# Reading a nanobody interface on a GreA/GreB-type protein

The target is an Asticcacaulis protein containing a C-terminal domain of the kind found in transcription elongation factors GreA and GreB.

Target sequence: MTYLNTRPGRSAPLPHILIGWDDFETLNRLADAATGDLELAAQYLRRELDRAAVVATMKLNPAVVRLGSVVSYAAGTGAQRTVQLVLPGEADISAGRISILTPVGAALIGLRAGQTITFTTAQGRQQSLEVFGVDQAPPAKA

Starting nanobody: EVQLVESGGGVVQPGGSLRLSCVASRILSSIWFMAWYRQTPGNQRDWLATISRSGTASYADSVKGRFTVSRDNAKNTVYLQMNSLRPEDTALYYCRDVDGNYWGQGTLVTVSS

The predicted pose of the binder on its target:
């Protein structure tokens, strides 16, 4: 059992999230195109996009998780991890890149450090996720 | 591998300030996240603050507004400025290379009247 501020039958308010316009447009198209095994994550992502405050991309606070962000987080009682949040075609868990179309990836978008969100795992269990750090440094050229 | 050495701990009265330092043995700019934690006897280490490679700082609610993390790449050093200290801030303070999962030895902070 993870340390959650939520209890069965009552959930903590979901954190306010901010998404830049470019990501909002890209992620809506991605969620609408998702099929099969990706549908759970896409459904969750659509819900997050529906409740997000959308801002001009250039006005998005650099401490907010966006596509391409490097994020330090922990899910449940798991170890703190550093990952880069990417599109599905760019994912490579061994390289630390996770897809936005995963339960964790969809839960991360729009959060900032210190925020906690409850999400549903692929196995249907609720878990918490807490963000500890966000970086927007440009990636090194390939 | 990286070696991390914390310093700056000591005894301070409530309301006082301390600045902790963490010196890294290799180039700090190659480390994505550096973090500060603290630990009281019998408890797990608690996350306090993280500073990213680009200088973006993040804080636990318990220390927000009182603690400031910063970095000086030229000196390979990360700092934790602690203000308005309270007795509950008494702990062993650690810095951490998050991605490499390396820890320093810790520096003791005691806040007592």
């Amino acid at each position: 059992m993870t340390y959650l501020n939520t209890r069965p039958g009552r959930s903590a308010p979901l954190p306010h999230i901010l998404i830049g316009w470019d990501d909002f447009e890209t992620l809506n198209r991605l969620a609408d195109a998702a099929t099969g095994d990706l549908e759970l994550a896409a459904q969750y992502l659509r819900r997050e996009l529906d409740r997000a405050a959308v801002v001009a991309t250039m006005k998005l606070n650099p401490a907010v998780v966006r596509l391409g962000s490097v994020v330090s987080y922990a899910a449940g009682t798991g170890a703190q991890r550093t990952v880069q949040l990417v599109l599905p075609g760019e994912a490579d868990i061994s390289a630390g890149r996770i897809s936005i179309l995963t339960p964790v990836g969809a839960a991360l978008i729009g959060l900032r450090a210190g925020q906690t969100i409850t999400f549903t795992t692929a196995q249907g269990r609720q878990q918490s996720l807490e963000v500890f750090g966000v970086d927007q440094a440009p990636p090194a050229k390939a | 591998e990286v070696q991390l050495v914390e310093s700056g701990g000591g005894v301070v009265q409530p309301g006082g300030s301390l600045r902790l330092s963490c010196v890294a043995s290799r180039i700090l700019s190659s480390i994505w996240f550096m973090a500060w934690y603290r630990q009281t006897p019998g408890n797990q280490r608690d996350w306090l603050a993280t500073i990213s490679r680009s200088g973006t700082a993040s804080y636990a609610d318990s220390v927000k507004g009182r603690f400031t993390v910063s970095r000086d790449n030229a000196k390979n050093t990360v700092y934790l400025q602690m203000n308005s200290l309270r007795p509950e801030d008494t702990a062993l303070y650690y810095c951490r290379d998050v991605d490499g999962n390396y820890w320093g030895q810790g520096t003791l902070v005691t806040v007592s009247s």

The target's site centres on strand residues Val70 to Ser72, Thr82, Gly114 and Phe132 to Asp135. Loops contribute Pro62, Ala63, Gln80, Ala113, Gln136 and Ala137. Numbering runs sequentially along each chain, without an antibody scheme.

Every structure and outcome here is inferred by computer prediction, not measured. Each design alters the nanobody's parent sequence, meaning the best one so far, and is compared with it.

## The CDR loops against the target's strands

Problem: CDR2's Ser54 hydrogen-bonds to target Asp135, and CDR3's Val98 rests against target Gln80. What is your best estimate for binding with isoleucine in place of Ser54 and alanine in place of Val98?

Solution: It weakens, by this prediction, and no reliable pose emerges. Losing a hydroxyl or shrinking a nonpolar contact could each be responsible.

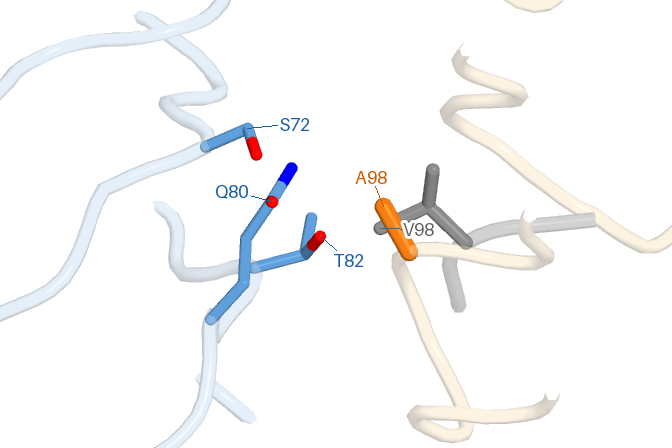
Alanine in place of Val98 near target Ser72, Gln80 and Thr82, with the old side chain gray, the new one orange and the target blue. Dashes in these pictures mark polar contacts in a single prediction; the text follows the consensus of the predictions, so the two can differ.

Problem: CDR1's Phe33 lies against target Val70, Val71, Ser72, Thr82, Gly133, Val134 and Asp135. My colleague wonders how leucine in its place compares; what is your opinion?

Solution: Predicted binding is far poorer, with no dependable pose. Leucine is hydrophobic too, but probably cannot cover these strands as a flat ring does.

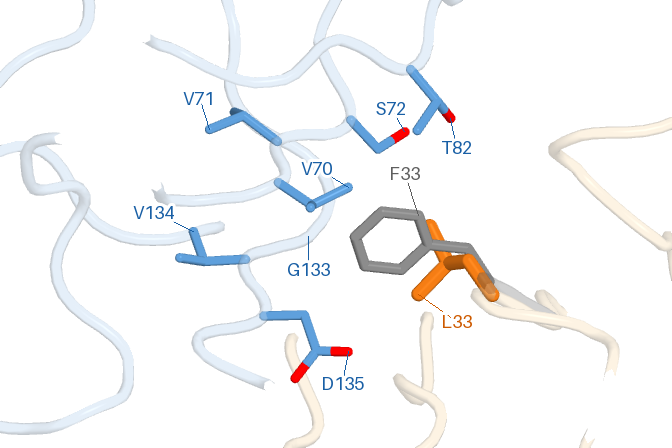
Leucine in place of Phe33, overlaid on the parent pose, with target Val70, Thr82 and Gly133.

Problem: CDR2's Ser58 grazes target Ala113 and Phe132 to Val134. Can you tell me whether proline in its place improves or worsens binding?

Solution: It is predicted to worsen it, leaving the pose uncertain. Such light contacts explain little, though proline may strain the nanobody's backbone.

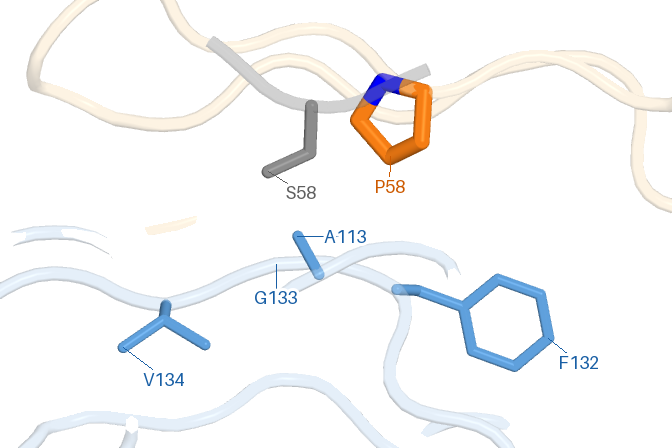
Proline in place of Ser58, with target Ala113 and Phe132 to Val134.

Problem: CDR2's Ser52 sits against target Asp135 and hydrogen-bonds to it. How does tyrosine in its place change affinity?

Solution: Predicted affinity falls sharply, and the docking is unresolved. Tyrosine keeps a hydroxyl, but on a bulky ring that likely overshoots the carboxylate.

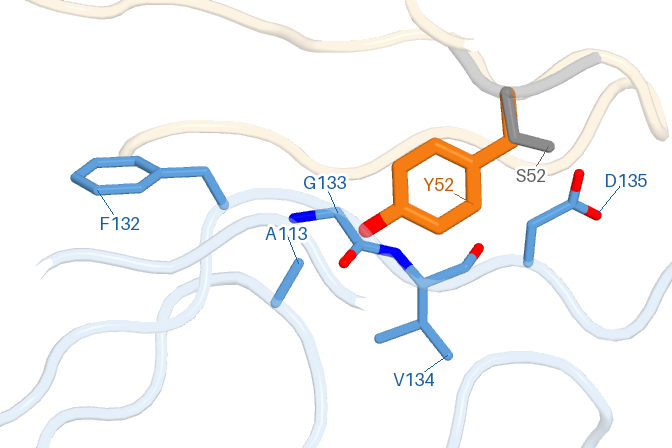
Tyrosine in place of Ser52, overlaid on the parent pose, with target Phe132 to Asp135.

## CDR1 and neighbouring contacts

Problem: Phe33 covers the target's strands, while CDR2's Tyr59 brushes target Gly114. What would you estimate for tyrosine in place of Phe33 with phenylalanine in place of Tyr59?

Solution: Binding weakens greatly, by this prediction, with no trustworthy pose. Position 33 has more contact to lose, but this pair alone cannot assign blame.

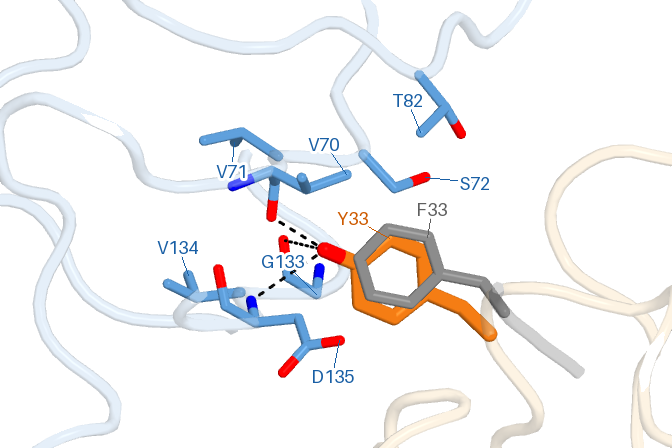
Tyrosine in place of Phe33, with target Val70 to Ser72 and Gly133 to Asp135.

Problem: Alongside Phe33's strand contacts, CDR3's Arg96 hydrogen-bonds to target Gln80. My colleague asks about isoleucine in place of Phe33 with phenylalanine in place of Arg96; stronger or poorer?

Solution: Far poorer in the prediction, which finds no convincing arrangement. The ring at 33 and the hydrogen-bond donor at 96 disappear together, so either may matter.

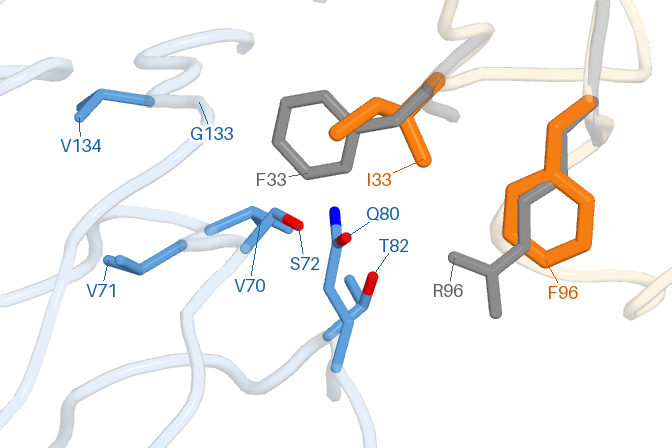
Isoleucine in place of Phe33 and phenylalanine in place of Arg96, overlaid on the parent pose, with target Val70, Gln80 and Thr82.

Problem: Phe33 and Ser54 both reach target Asp135, the serine through a hydrogen bond. Does isoleucine in place of Phe33 with tryptophan in place of Ser54 improve or worsen binding?

Solution: It worsens predicted binding greatly, and no pose is credible. Tryptophan might crowd the aspartate, but its effect is entangled with the lost phenyl ring.

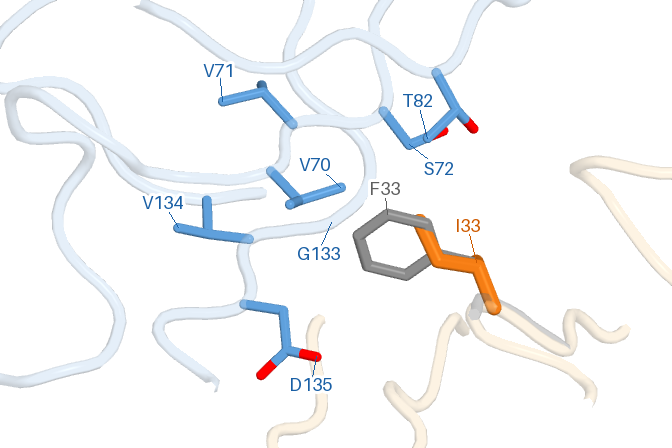
Isoleucine in place of Phe33, overlaid on the parent pose, with target Val70, Gly133 and Asp135.

Problem: Phe33's ring meets target Val70, Gly133 and their neighbours. How does tyrosine in its place, alone, change affinity?

Solution: Computed affinity drops steeply, without a settled pose. This replacement suffices for a large loss even with Tyr59 intact. The snug site probably has no room or partner for an added hydroxyl.

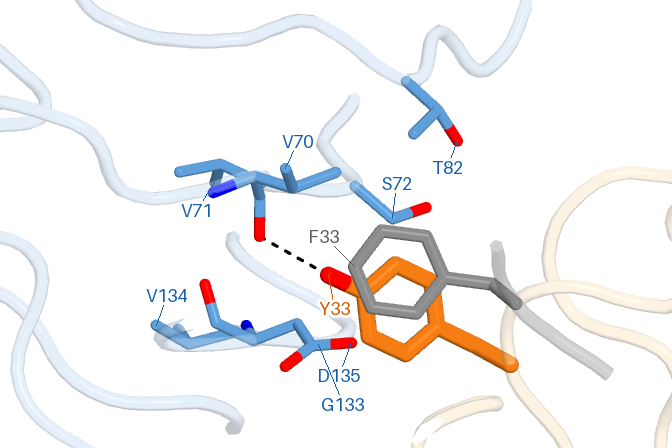
Tyrosine in place of Phe33, with target Val70, Ser72, Thr82 and Gly133.

Problem: Phe33's contacts include the polar target residues Ser72 and Thr82. Would you estimate that glutamine in its place strengthens, weakens or preserves binding?

Solution: It weakens it greatly, by this prediction, and the placement is unreliable. A flexible amide is costly to strip of water and likely a poor substitute for the ring.

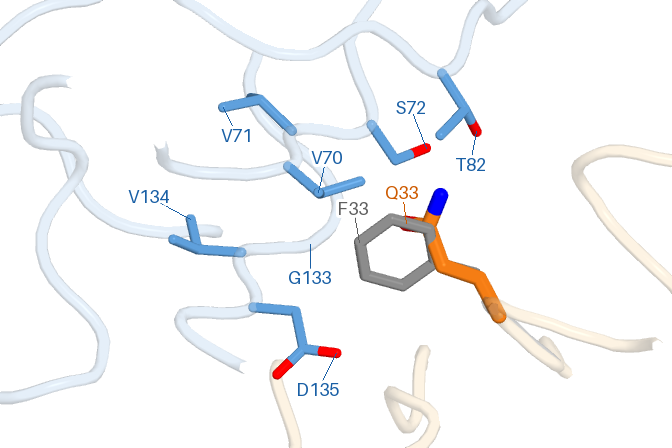
Glutamine in place of Phe33, overlaid on the parent pose, with target Ser72, Thr82 and Gly133.

Problem: Phe33 also touches target valines 70, 71 and 134. My colleague is curious about isoleucine in its place, alone; what do you think?

Solution: Predicted binding is far poorer, again without a firm pose. The earlier pairs containing this replacement therefore say little about positions 54 and 96. Hydrophobicity without the ring's shape seems insufficient.

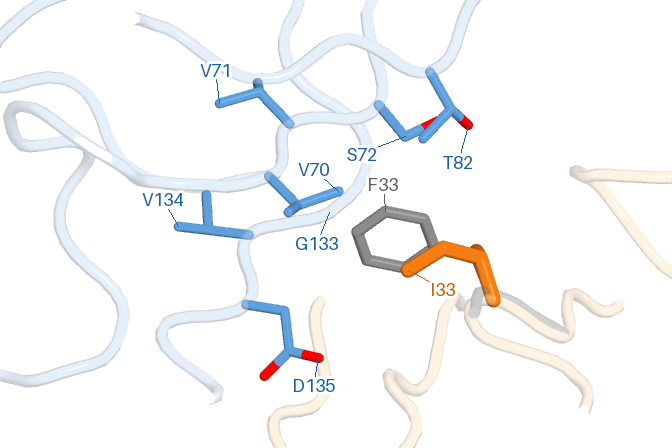
Isoleucine in place of Phe33, overlaid on the parent pose, with target Val70, Val71 and Val134.

## CDR2 and CDR1 around the 132–135 strand

Problem: CDR2's Thr50 hydrogen-bonds to the backbone of target Phe132. Does phenylalanine in its place improve or worsen binding?

Solution: Predicted binding worsens greatly, with no believable docking. The ring cannot supply that hydrogen bond and is probably too large so close to the target's backbone.

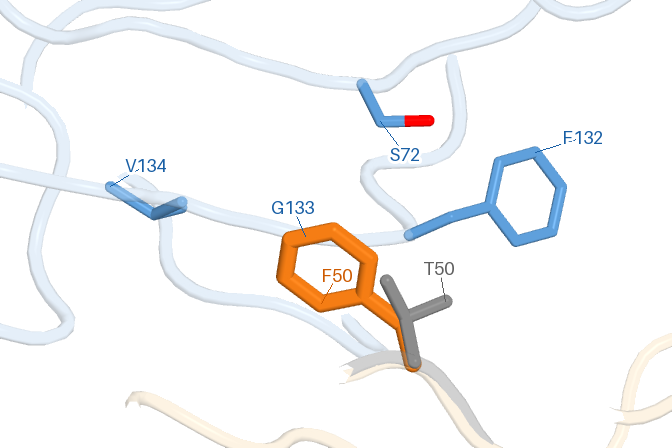
Phenylalanine in place of Thr50, overlaid on the parent pose, with target Ser72 and Phe132 to Val134.

Problem: CDR2's Thr56 leans on target Ala63. How does isoleucine in its place change affinity?

Solution: Predicted affinity rises greatly, and this design becomes the parent sequence. Ile56 keeps the Ala63 contact and also reaches target Pro62 and Asp135. It retains threonine's branching while trading the hydroxyl for an ethyl group, which likely suits the nonpolar proline and alanine.

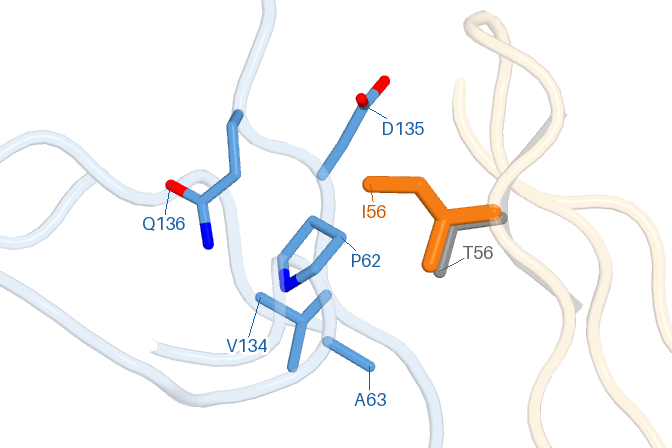
Isoleucine in place of Thr56, with target Pro62, Ala63 and Asp135.

Problem: In the new parent sequence, Phe33 still spans target Val70 to Ser72, Thr82 and Gly133 to Asp135. What is your estimate for asparagine in its place?

Solution: Binding weakens greatly, by this prediction, and the pose becomes doubtful. A short polar amide presumably leaves much of the patch uncovered, a loss that Ile56 does not offset.

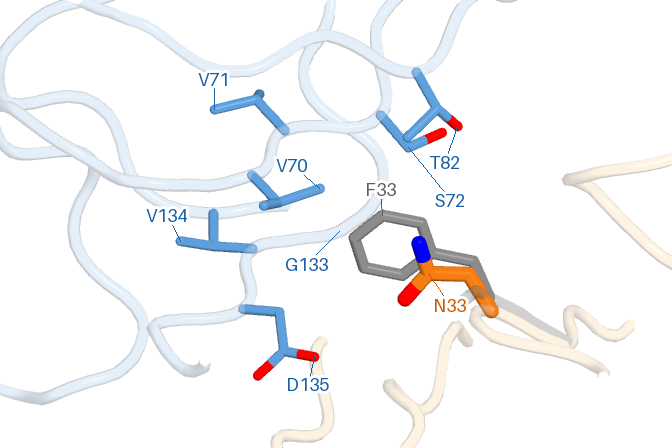
Asparagine in place of Phe33, overlaid on the parent pose, with target Val70, Thr82 and Gly133.

Problem: Ile56 contacts target Pro62, Ala63 and Asp135. My colleague asks whether leucine in its place binds better or worse; your view?

Solution: Worse, as modelled. Leu56 retains Pro62 but loses Ala63 and Asp135. The two side chains are isomers, so the position of the branch probably decides the fit.

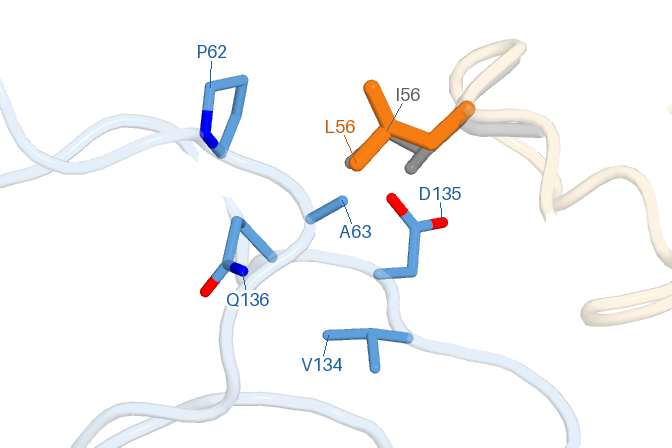
Leucine in place of Ile56, with target Pro62, Ala63 and Asp135.

## CDR3 and the surrounding loops

Problem: In CDR3, Val98 touches target Gln80, while Gly100 makes no lasting target contact. Does leucine in place of Val98 with arginine in place of Gly100 improve or worsen binding?

Solution: It improves predicted binding greatly, and both replacements join the parent sequence. Leu98 still meets Gln80, Arg100 finds no steady partner, and the nanobody's Arg96 loses its hydrogen bond to Gln80. These contacts do not explain the gain. Leucine may fill space better, or losing glycine may stiffen the loop, but neither is tested alone.

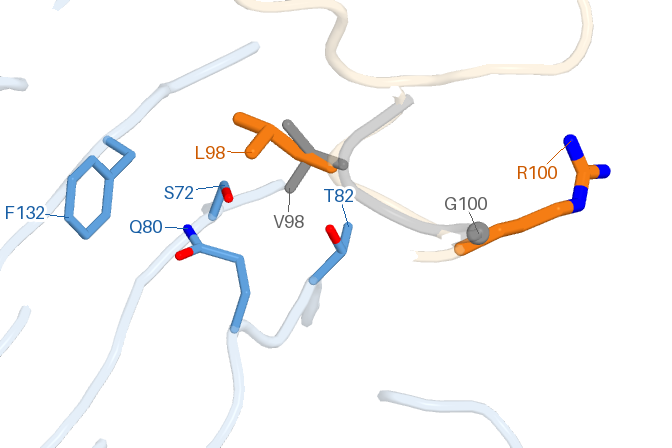
Leucine in place of Val98 and arginine in place of Gly100, with target Ser72, Gln80, Thr82 and Phe132.

Problem: Ser58 now only skims target Ala113, and CDR3's Asp99 hydrogen-bonds to target Thr82. How does asparagine in place of Ser58 with proline in place of Asp99 change affinity?

Solution: Computed affinity falls sharply. Asn58 settles against Ala113, and Pro99 touches target Gln80, Arg81 and Thr82 without the hydrogen bond.

Elsewhere, the nanobody's Trp32 leaves target Thr82 and Ala137 and hydrogen-bonds to target Asp135, while Arg53 of the nanobody loses its backbone bond to that aspartate. Ile56 gains target Gln136, and the nanobody's Lys64 approaches the like-charged target Arg112. The interface appears to shift unfavorably despite the new contacts, and either replacement could be the cause.

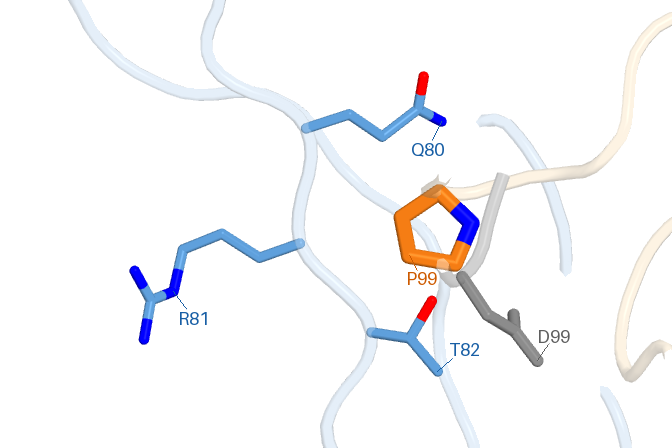
Proline in place of Asp99, with target Gln80, Arg81 and Thr82.

## CDR2 and CDR1 near Asp135

Problem: CDR2's Arg53 hydrogen-bonds through its backbone to target Asp135. Would you estimate that serine in its place strengthens, weakens or preserves binding?

Solution: It weakens it, by this prediction. Ser53 hydrogen-bonds to Asp135 and touches target Pro139, while the nanobody's Trp32 gains target Pro138. The contacts do not account for the decline, though losing a positive charge near the aspartate might.

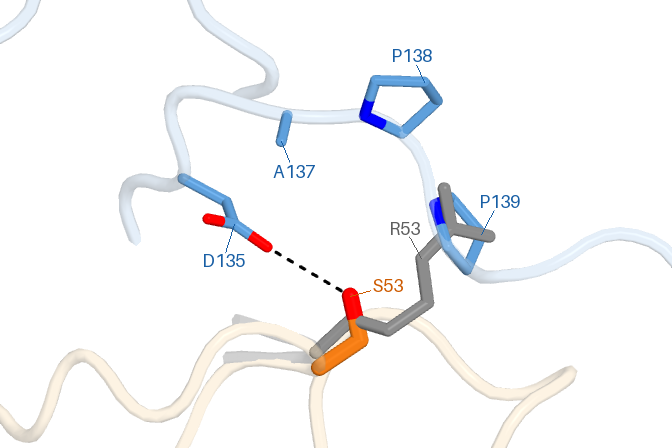
Serine in place of Arg53, with target Asp135 and Ala137 to Pro139.

Problem: CDR1's Trp32 lies against target Val70, Thr82, Asp135 and Ala137, next to Phe33 on the strands. My colleague asks about valine in place of Trp32 with leucine in place of Phe33; what is your opinion?

Solution: Predicted binding is far poorer, with no secure pose. Both aromatic surfaces are gone, but leucine at 33 already causes a large loss in the starting sequence, so Trp32's share is unknown.

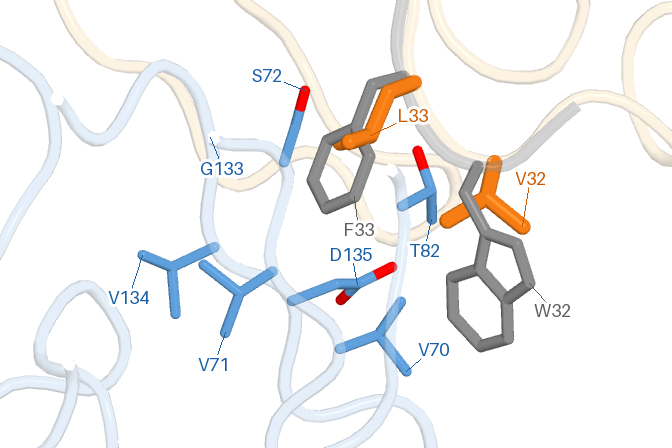
Valine in place of Trp32 and leucine in place of Phe33, overlaid on the parent pose, with target Val70, Thr82 and Asp135.

## What the target wants

The best design carries isoleucine in place of Thr56, leucine in place of Val98 and arginine in place of Gly100. Its interface is confidently modelled, and its predicted binding is far better than the start's.

Final nanobody: EVQLVESGGGVVQPGGSLRLSCVASRILSSIWFMAWYRQTPGNQRDWLATISRSGIASYADSVKGRFTVSRDNAKNTVYLQMNSLRPEDTALYYCRDLDRNYWGQGTLVTVSS

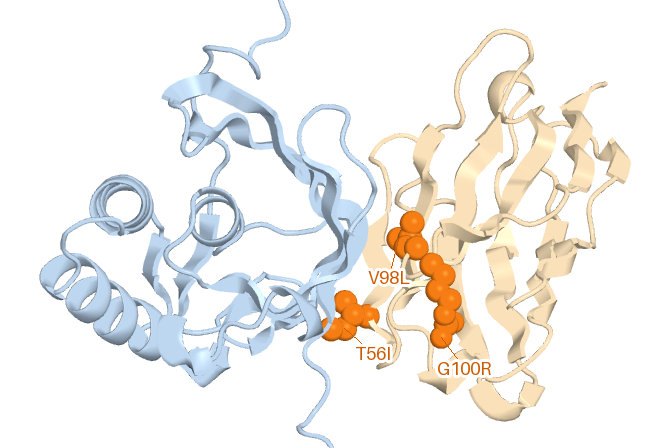
The final complex, with the target pale blue, the nanobody pale orange and side chains that differ from the start as orange spheres.

The predictions favor a flat, nonpolar phenylalanine at nanobody position 33, covering the target's strands around Val70 and Gly133. The nanobody's Trp32 extends that cover, and its framework Trp47 meets target Ala113, Gly114 and Phe132, though neither is tested alone.

In CDR2, they favor small hydroxyl side chains: Thr50 for the backbone of target Phe132, and Ser52 and, less certainly, Ser54 for target Asp135. Arginine is preferred to serine at 53, and isoleucine at 56 best fits target Pro62 and Ala63. In CDR3, they favor Leu98 and Arg100 as a pair, with Arg96 and Leu98 against target Gln80 and Asp99 bonded to target Thr82.

They argue against aliphatic, amide or tyrosine side chains at 33, bulky rings at 50 or 52, proline at 58, and asparagine at 58 combined with proline at 99.